# Substitutions in a minibinder against a peptidoglycan binding-like domain-containing protein

A tryptophan on a loop is the landmark of this site on the target, a peptidoglycan binding-like domain-containing protein. Around it, loops present a tyrosine, histidines, arginines and several glycines. The binder is a 71-residue helical minibinder that meets this surface mainly through its fourth helix.

Target sequence: MSKKFKQWMAGLLAASILIIPQNASAILLKQGMNGTEVKKVQTELKNLGYFKYPTATGYYGSITTDAVKAYQKAKGLTVDGIVGNNTYKSLFGSVPATSNTTNDASNGALDWFSKVQYIFPRGKNAKVTDIKTGKSFMIKRTFGTNHADVETLTKEDTKIMKEIWGGFSWERRAVVVEVDGTLLAGSMTAMPHAGVDSKPAVQVVDGRSGGYGRGQNLDSVKNNGIDGHVDIHFLNSRTHGTNTMQKIHQDKVKEAALYIANLAKK

Starting binder sequence: SKEELRQRYIDFVKKVIKEYFASGNTKISPQEAAKKELEKSEFTPEEKKLFLNNESYLFIIHDLVSEEAGR

Computed backbone of the complex, before any changes:
């Protein structure tokens, strides 16, 4: 294997932390979520005798939900199977100081590098909802290391995307990305690039969209009405070329996270 | 060094793209404008070939256009 291939588009493992103002902290953990706080809850529930699975997996499944309900019942808390501020404070004596605001699974603002890229792997289909219009369309994740590269599934999905953005556009829009029932806060542009729809994926081709010229054809979904792919950034995503965490994208991720939090009020 | 060359290129493209959007030009793409200005630039012919044919440098143009267009 050549050194060039291994160096091409290698994943970025270094954490890129957006510093979030330290106002109020809230926690909401529920079925379908995963992360460090889920594992912490599972471990404590196991120590207390409520969590019946041998391993604290970090995934909030039905076993975690049942354990939380049993704990809530025993403590006279609202029995909803959801770890909010009251249940978390009951378990640990306090709510997390500031860690919730940058990686809070309850509002879908999950870190790209440690979480989202595994929830939304290459080849996976998802539904995108634009939070301003409420319109939805289907996508597939195709490529990307520092953020998701995606394509619309069909010509109808492209039509809806163009309705939302007013054509193909660099505008960052706050979106909810739904993958297997999990809601993720994202920031999406609608400017197709780096591909030719009429030619086979990954072959070296000429005339790639967005001025990319000759190179690997980054267009995997055929006959969908776009040449190439478009970008979705998640919490802490970075650009591929400049390796930059773009504030505008992160602001849109925050906007989408607030929208998701309002949907899940408990 | 490779890092110095990369930074020189980033600075060059930033300037061109900022001027492009300030001009209100809609007859060519910002990527096309950047490529035209690159041809006129003081970069060596080998450097220009690298920037136009290497995926890492093509991603740089994309990212900088995206950033400026989103302002």
């Amino acid at each position: 294997m050549s050194k060039k291939f291994k160096q091409w588009m290698a994943g970025l493992l270094a954490a890129s932390i957006l510093i979030i103002p330290q106002n109020a902290s809230a926690i909401l953990l529920k079925q379908g979520m995963n992360g460090t706080e889920v594992k912490k809850v599972q471990t404590e529930l196991k120590n207390l005798g409520y969590f019946k699975y041998p391993t604290a997996t970090g995934y909030y499944g039905s076993i975690t939900t049942d354990a939380v309900k049993a704990y809530q019942k025993a403590k006279g808390l609202t029995v909803d199977g959801i770890v909010g501020n009251n249940t978390y404070k009951s378990l640990f004596g306090s709510v997390p100081a500031t860690s919730n605001t940058t990686n809070d699974a309850s509002n879908g603002a999950l870190d790209w590098f440690s979480k989202v890229q595994y929830i939304f792997p290459r080849g996976k289909n998802a539904k995108v909802t634009d939070i301003k219009t409420g319109k939805s369309f289907m996508i597939k994740r195709t490529f990307g290391t520092n953020h998701a590269d995606v394509e619309t599934l069909t010509k109808e999905d492209t039509k809806i995307m163009k309705e939302i953005w007013g054509g193909f556009s660099w505008e960052r829009r706050a979106v909810v990305v739904e993958v297997d029932g999990t809601l993720l806060a994202g920031s999406m542009t609608a400017m197709p690039h780096a591909g030719v729809d009429s030619k086979p994926a990954v072959q070296v081709v000429d005339g790639r969209s967005g001025g990319y010229g000759r190179g690997q054809n980054l267009d995997s979904v055929k006959n969908n009405g776009i040449d190439g792919h478009v970008d979705i950034h998640f919490l802490n995503s970075r650009t591929h070329g400049t390796n930059t965490m773009q504030k505008i994208h992160q602001d849109k991720v925050k906007e989408a996270a607030l929208y998701i939090a309002n949907l899940a009020k408990k | 060094s490779k890092e110095e060359l990369r930074q020189r290129y980033i600075d060059f493209v930033k300037k061109v793209i900022k001027e492009y959007f300030a001009s209100g030009n809609t007859k060519i793409s910002p990527q096309e404008a950047a490529k035209k200005e690159l041809e006129k630039s003081e970069f060596t012919p080998e450097e220009k070939k690298l920037f136009l044919n290497n995926e890492s440098y093509l991603f740089i143009i994309h990212d900088l256009v995206s950033e400026e267009a989103g302002r």

All structures and binding outcomes described here come from a predictive model, and none has been measured. Each variant is compared with the parent sequence, meaning the best design up to that point.

## Leu58→Lys

Binder Leu58, in helix 4, rests against target Tyr212. With lysine here, the design is more likely to bind, by the model, and becomes the parent sequence. Lys58 still lies against the tyrosine and adds hydrogen bonds to the backbone of target Tyr212 and Arg214. Its long chain probably stands in for leucine, while the bonds from its amine outweigh the like charge of nearby target Arg208.

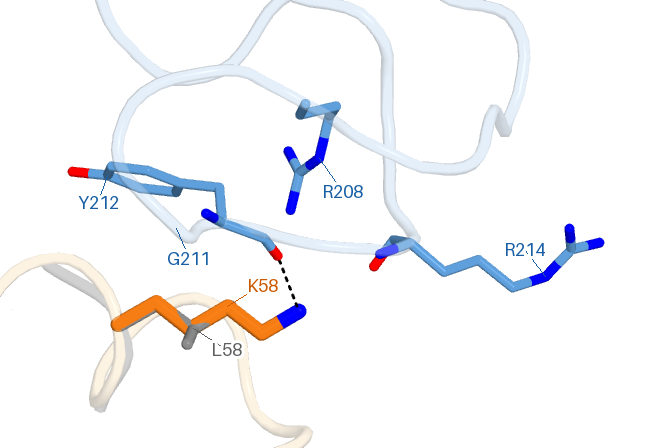
Leu58→Lys, with the old side chain in gray, the new one in orange, and target Arg208, Gly211, Tyr212 and Arg214 in blue. Each close-up shows one of several predicted models, with close polar atoms joined by dashes; the discussion ignores those that don't recur across predictions.

## Ala69→Met

Late in helix 4, binder Ala69 touches target Trp170. The methionine variant is inferior by the score and is set aside. Met69 meets the same tryptophan and finds no other partner, so the longer, more flexible side chain may cost more to hold in place than it returns.

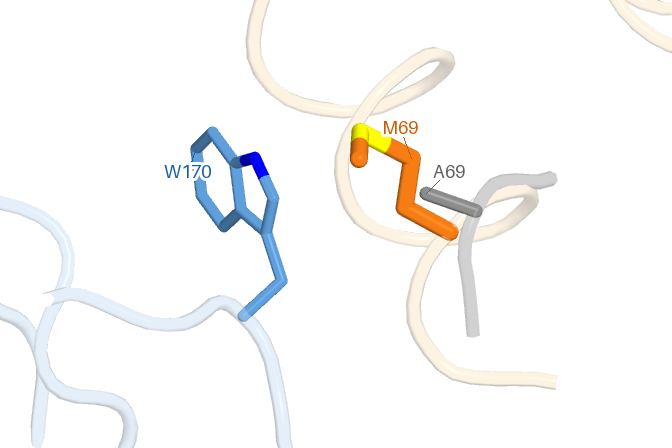
Ala69→Met beside target Trp170, with the old binder laid onto the new pose.

## Glu67→Lys

Glu67, in binder helix 4, only grazes target Arg172 and Gln246. Reversing its charge makes binding far less likely, by the model, and glutamate stays. The variant cannot be placed on the target with confidence. Lysine may turn a loose attraction to Arg172 into repulsion, since charges act beyond direct contact.

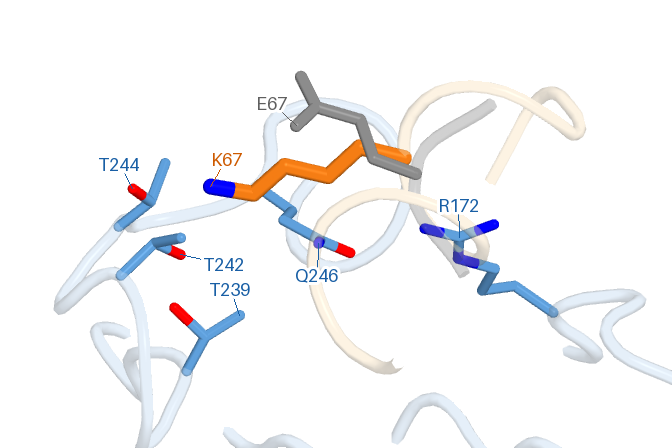
Glu67→Lys laid onto the earlier pose, near target Arg172, Thr242 and Gln246.

## His62→Leu

Binder His62, midway along helix 4, sits among target Trp170, His193 and Tyr212 and hydrogen-bonds to target Asp231. By the score, leucine is far inferior, and it is not kept. No reliable bound arrangement emerges. Histidine probably suits this spot by offering both a flat ring for the aromatic neighbors and a polar nitrogen for the aspartate, whereas leucine has neither.

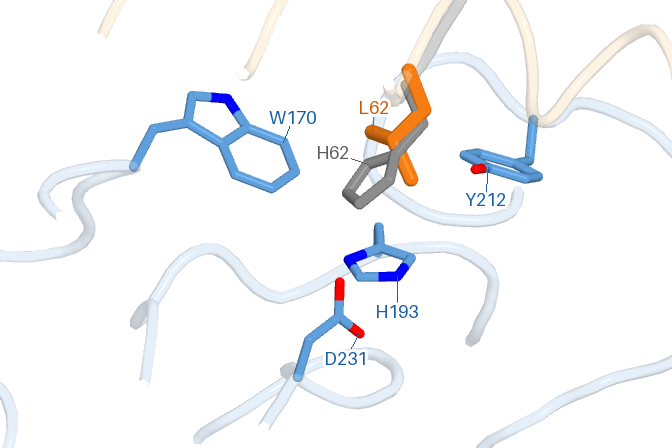
His62→Leu among target Trp170, His193, Tyr212 and Asp231.

## Phe59→Asn

The ring of binder Phe59, in helix 4, lies against target Tyr212 and His240. The asparagine variant is far more likely to bind, by the model, and is carried forward. Asn59 forms a hydrogen bond to Tyr212, suggesting that a compact amide suits these partly polar rings better than a bulky hydrophobic group does.

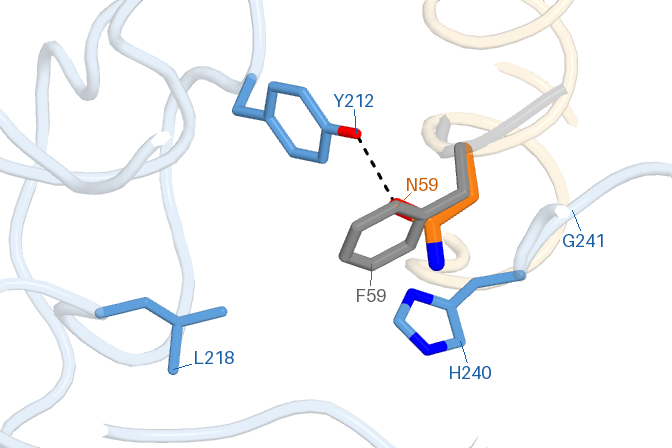
Phe59→Asn with target Tyr212, Leu218, His240 and Gly241.

## Glu55→Lys

Binder Glu55, early in helix 4, forms a salt bridge with target Arg208. Lysine here is far inferior by the score, so the parent sequence stands. Lys55 has no lasting contact with the target. The likely cost is the lost ion pair, perhaps compounded by more positive charge near Arg208 and the binder's own Lys58.

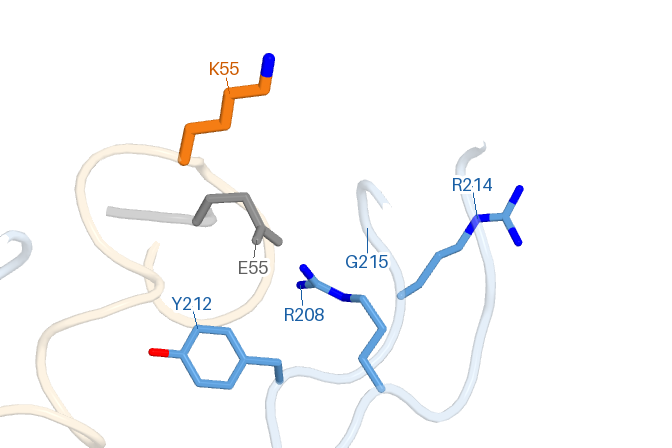
Glu55→Lys with target Arg208, Tyr212, Arg214 and Gly215.

## Arg71→Gln

Arg71, in the loop that ends the binder, brushes target Ile248. The model finds the glutamine variant about as likely to bind as the parent sequence, and it is not adopted. Gln71 holds no persistent target contact, so the original light touch apparently contributes little.

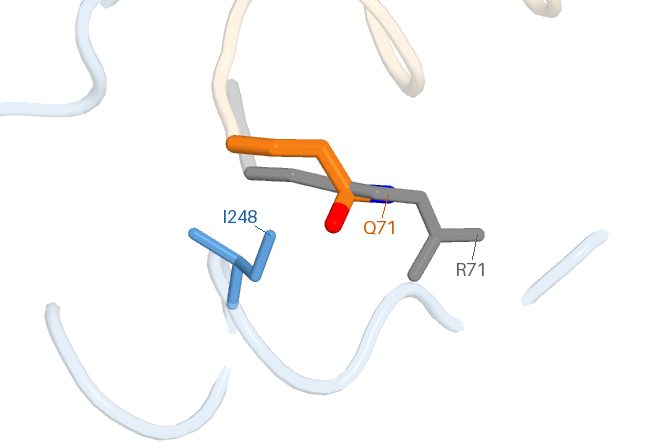
Arg71→Gln near target Ile248.

## Ala34→Leu

Ala34 lies in binder helix 2 and does not consistently reach the target. With leucine, the design is less likely to bind, by the model, and alanine is retained. Leu34 has no target partner either. Nearby, binder Gln31 gains a hydrogen bond to the backbone of target Gly210, while binder Lys35 loses its bond to the backbone of target Gly211. The added bulk may shift helix 2, but this exchange does not clearly explain the result.

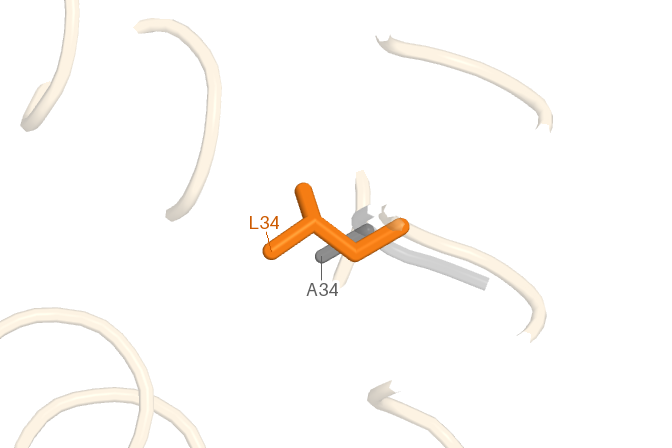
Ala34→Leu, with no target residue close enough to draw.

## Ile17→Val

Binder Ile17, in helix 1, makes no regular contact with the target. Valine is about equal by the score, and the parent sequence is unchanged. Val17 also stays out of the interface, and the fold presumably tolerates a slightly smaller branched side chain.

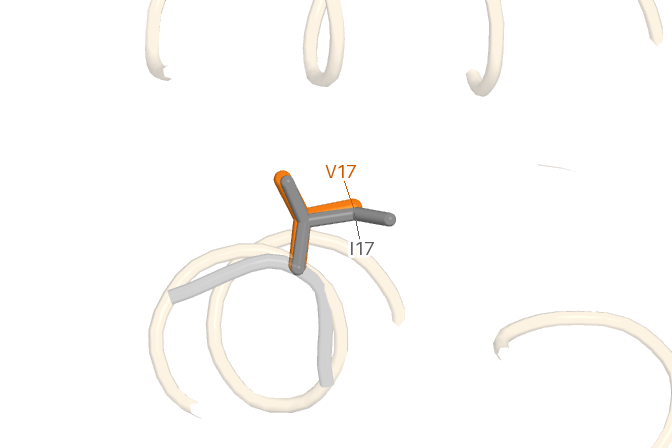
Ile17→Val, with no target residue within drawing range.

## Ile17→Val, Ile61→Val and Gly70→Ser

Binder Ile17 in helix 1 and Ile61 in helix 4 lack stable target contacts, while Gly70, at the end of helix 4, skims target Arg172 and Ile248. The combination is superior by the score, and all three substitutions enter the parent sequence. Ser70 now rests against Arg172, neither valine engages the target, and binder Lys35 loses its hydrogen bond to the backbone of target Gly211. The serine contact may help, and Ile17→Val made little difference alone, but the gain cannot be assigned to any one substitution.

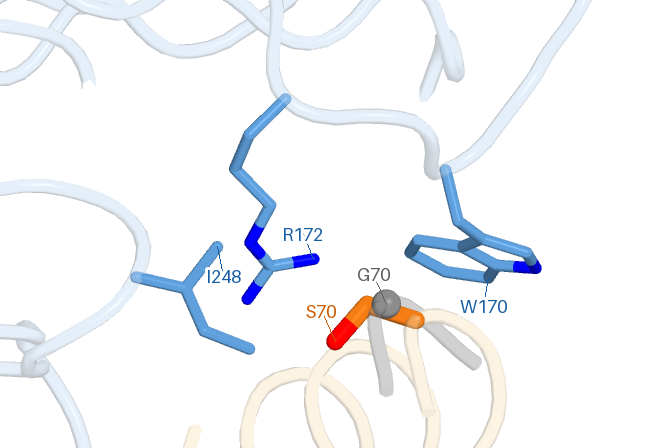
Gly70→Ser with target Trp170, Arg172 and Ile248.

## Asp63→Thr

In helix 4, binder Asp63 contacts target Thr239 and hydrogen-bonds to the backbone of target Gly241 and Thr242. By the model, the threonine variant is far less likely to bind, and it is discarded. Its position on the target is uncertain. A carboxylate can accept hydrogen bonds from successive backbone amides, an arrangement that neutral, branched threonine probably cannot reproduce.

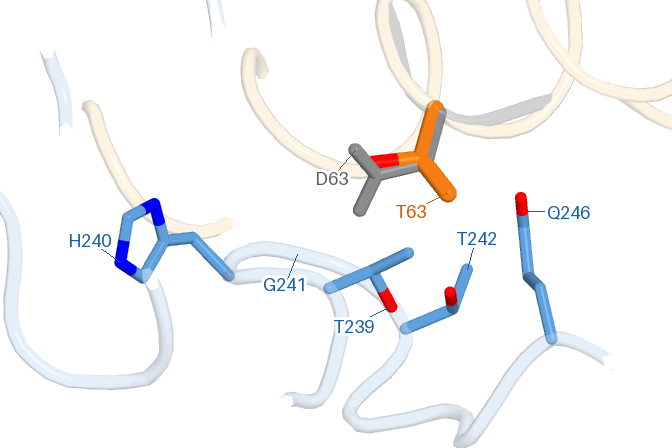
Asp63→Thr laid onto the earlier pose, beside target Thr239, Gly241 and Thr242.

## Asn59→Glu, His62→Gln and Ser66→Asp

In the parent sequence, binder Asn59 hydrogen-bonds to target Tyr212 and touches His240, and binder His62 joins the target's aromatic cluster and Asp231. Binder Ser66, also in helix 4, lies against target Trp170 and hydrogen-bonds to target Arg172 through both backbone and side chain. This variant is far inferior by the score and is dropped. The model offers no dependable complex. Losing the histidine ring is a plausible cause, given His62→Leu, although either new acid could contribute.

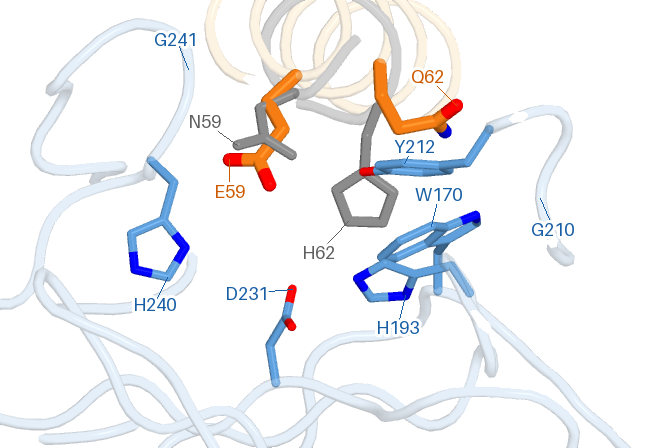
His62→Gln and Asn59→Glu with target Trp170, His193, Tyr212, Asp231 and His240.

## His62→Ile, Asp63→Met and Ala69→Met

Hydrophobic side chains replace binder His62, which bonds to target Asp231, and binder Asp63, which bonds to the target backbone. Binder Ala69, against target Trp170, is enlarged. Binding becomes far less likely, by the model, and none of these substitutions is kept. New contacts cannot be assigned reliably. Losing both sets of hydrogen bonds is a probable cause, but Ala69→Met was also unfavorable alone, and the effects are not separable.

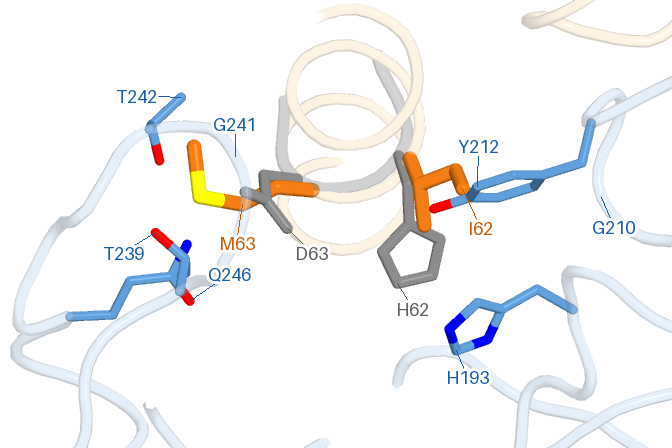
Asp63→Met and His62→Ile laid onto the earlier pose, near target His193, Tyr212, Thr239, Gly241 and Thr242.

## Asn59→Leu

Binder Asn59 offers its amide to target Tyr212 and rests on target His240. Leucine is inferior by the score, so asparagine remains. Leu59 touches both rings but makes no hydrogen bond. Because leucine and asparagine are similar in size, the earlier gain over phenylalanine probably owes something to that bond as well as to any relief of crowding.

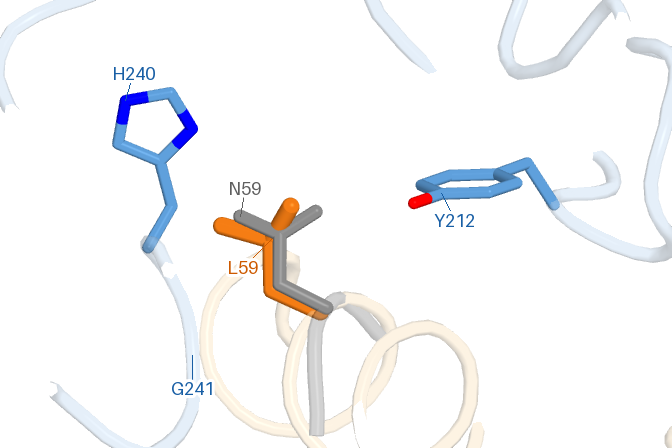
Asn59→Leu with target Tyr212, His240 and Gly241.

## Glu55→Gln, Asn59→Ser and Asp63→Ser

Along helix 4, binder Glu55 pairs with target Arg208, Asn59 with target Tyr212, and Asp63 with the backbone of target Gly241 and Thr242. The variant replacing all three is far less likely to bind, by the model, and is not carried forward. It has no well-defined placement on the target. All the replacements are polar, which suggests that charge or reach matters too, though no single position can be blamed.

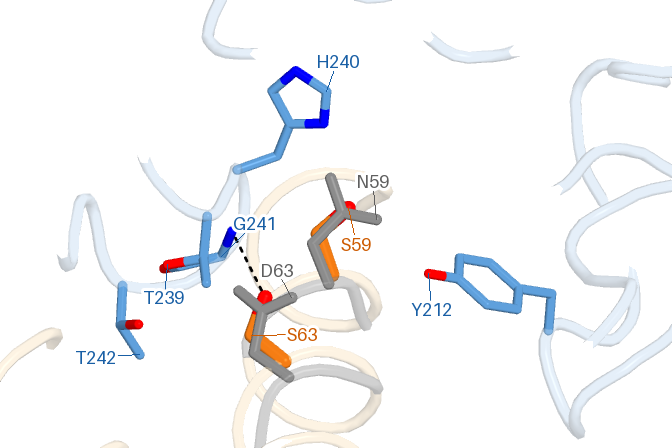
Asp63→Ser and Asn59→Ser with target Tyr212, Thr239, His240, Gly241 and Thr242.

## The design with Ile17→Val, Leu58→Lys, Phe59→Asn, Ile61→Val and Gly70→Ser

The best design overall carries these five substitutions. It is far superior to the starting design by the score, and its interface is predicted with confidence.

Final binder sequence: SKEELRQRYIDFVKKVVKEYFASGNTKISPQEAAKKELEKSEFTPEEKKLFLNNESYKNIVHDLVSEEASR

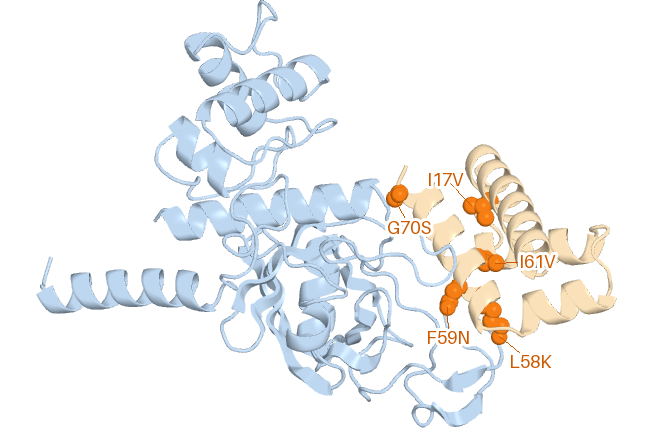
The whole final complex, with the target in pale blue, the binder in pale orange, and side chains that differ from the start as orange spheres.

## What the predictions favor

The predictions favor a helix that meets the target's loops with well-placed polar groups. Binder position 62 calls for histidine among the target's aromatic rings and Asp231, position 63 for aspartate against the backbone of target Gly241 and Thr242, and position 55 for an acid opposite target Arg208. Around target Tyr212, hydrogen-bonding side chains, lysine at 58 and asparagine at 59, are preferred to the hydrophobic ones tried.

Binder Val65, Ser66 and Ala69 cover target Trp170, and binder Ser66 and Ser70 meet target Arg172, although of these only position 69 is tested alone. The model disfavors lysine in place of binder Glu55 or Glu67, any tested replacement of His62 or Asp63, and extra bulk at Ala34 or Ala69.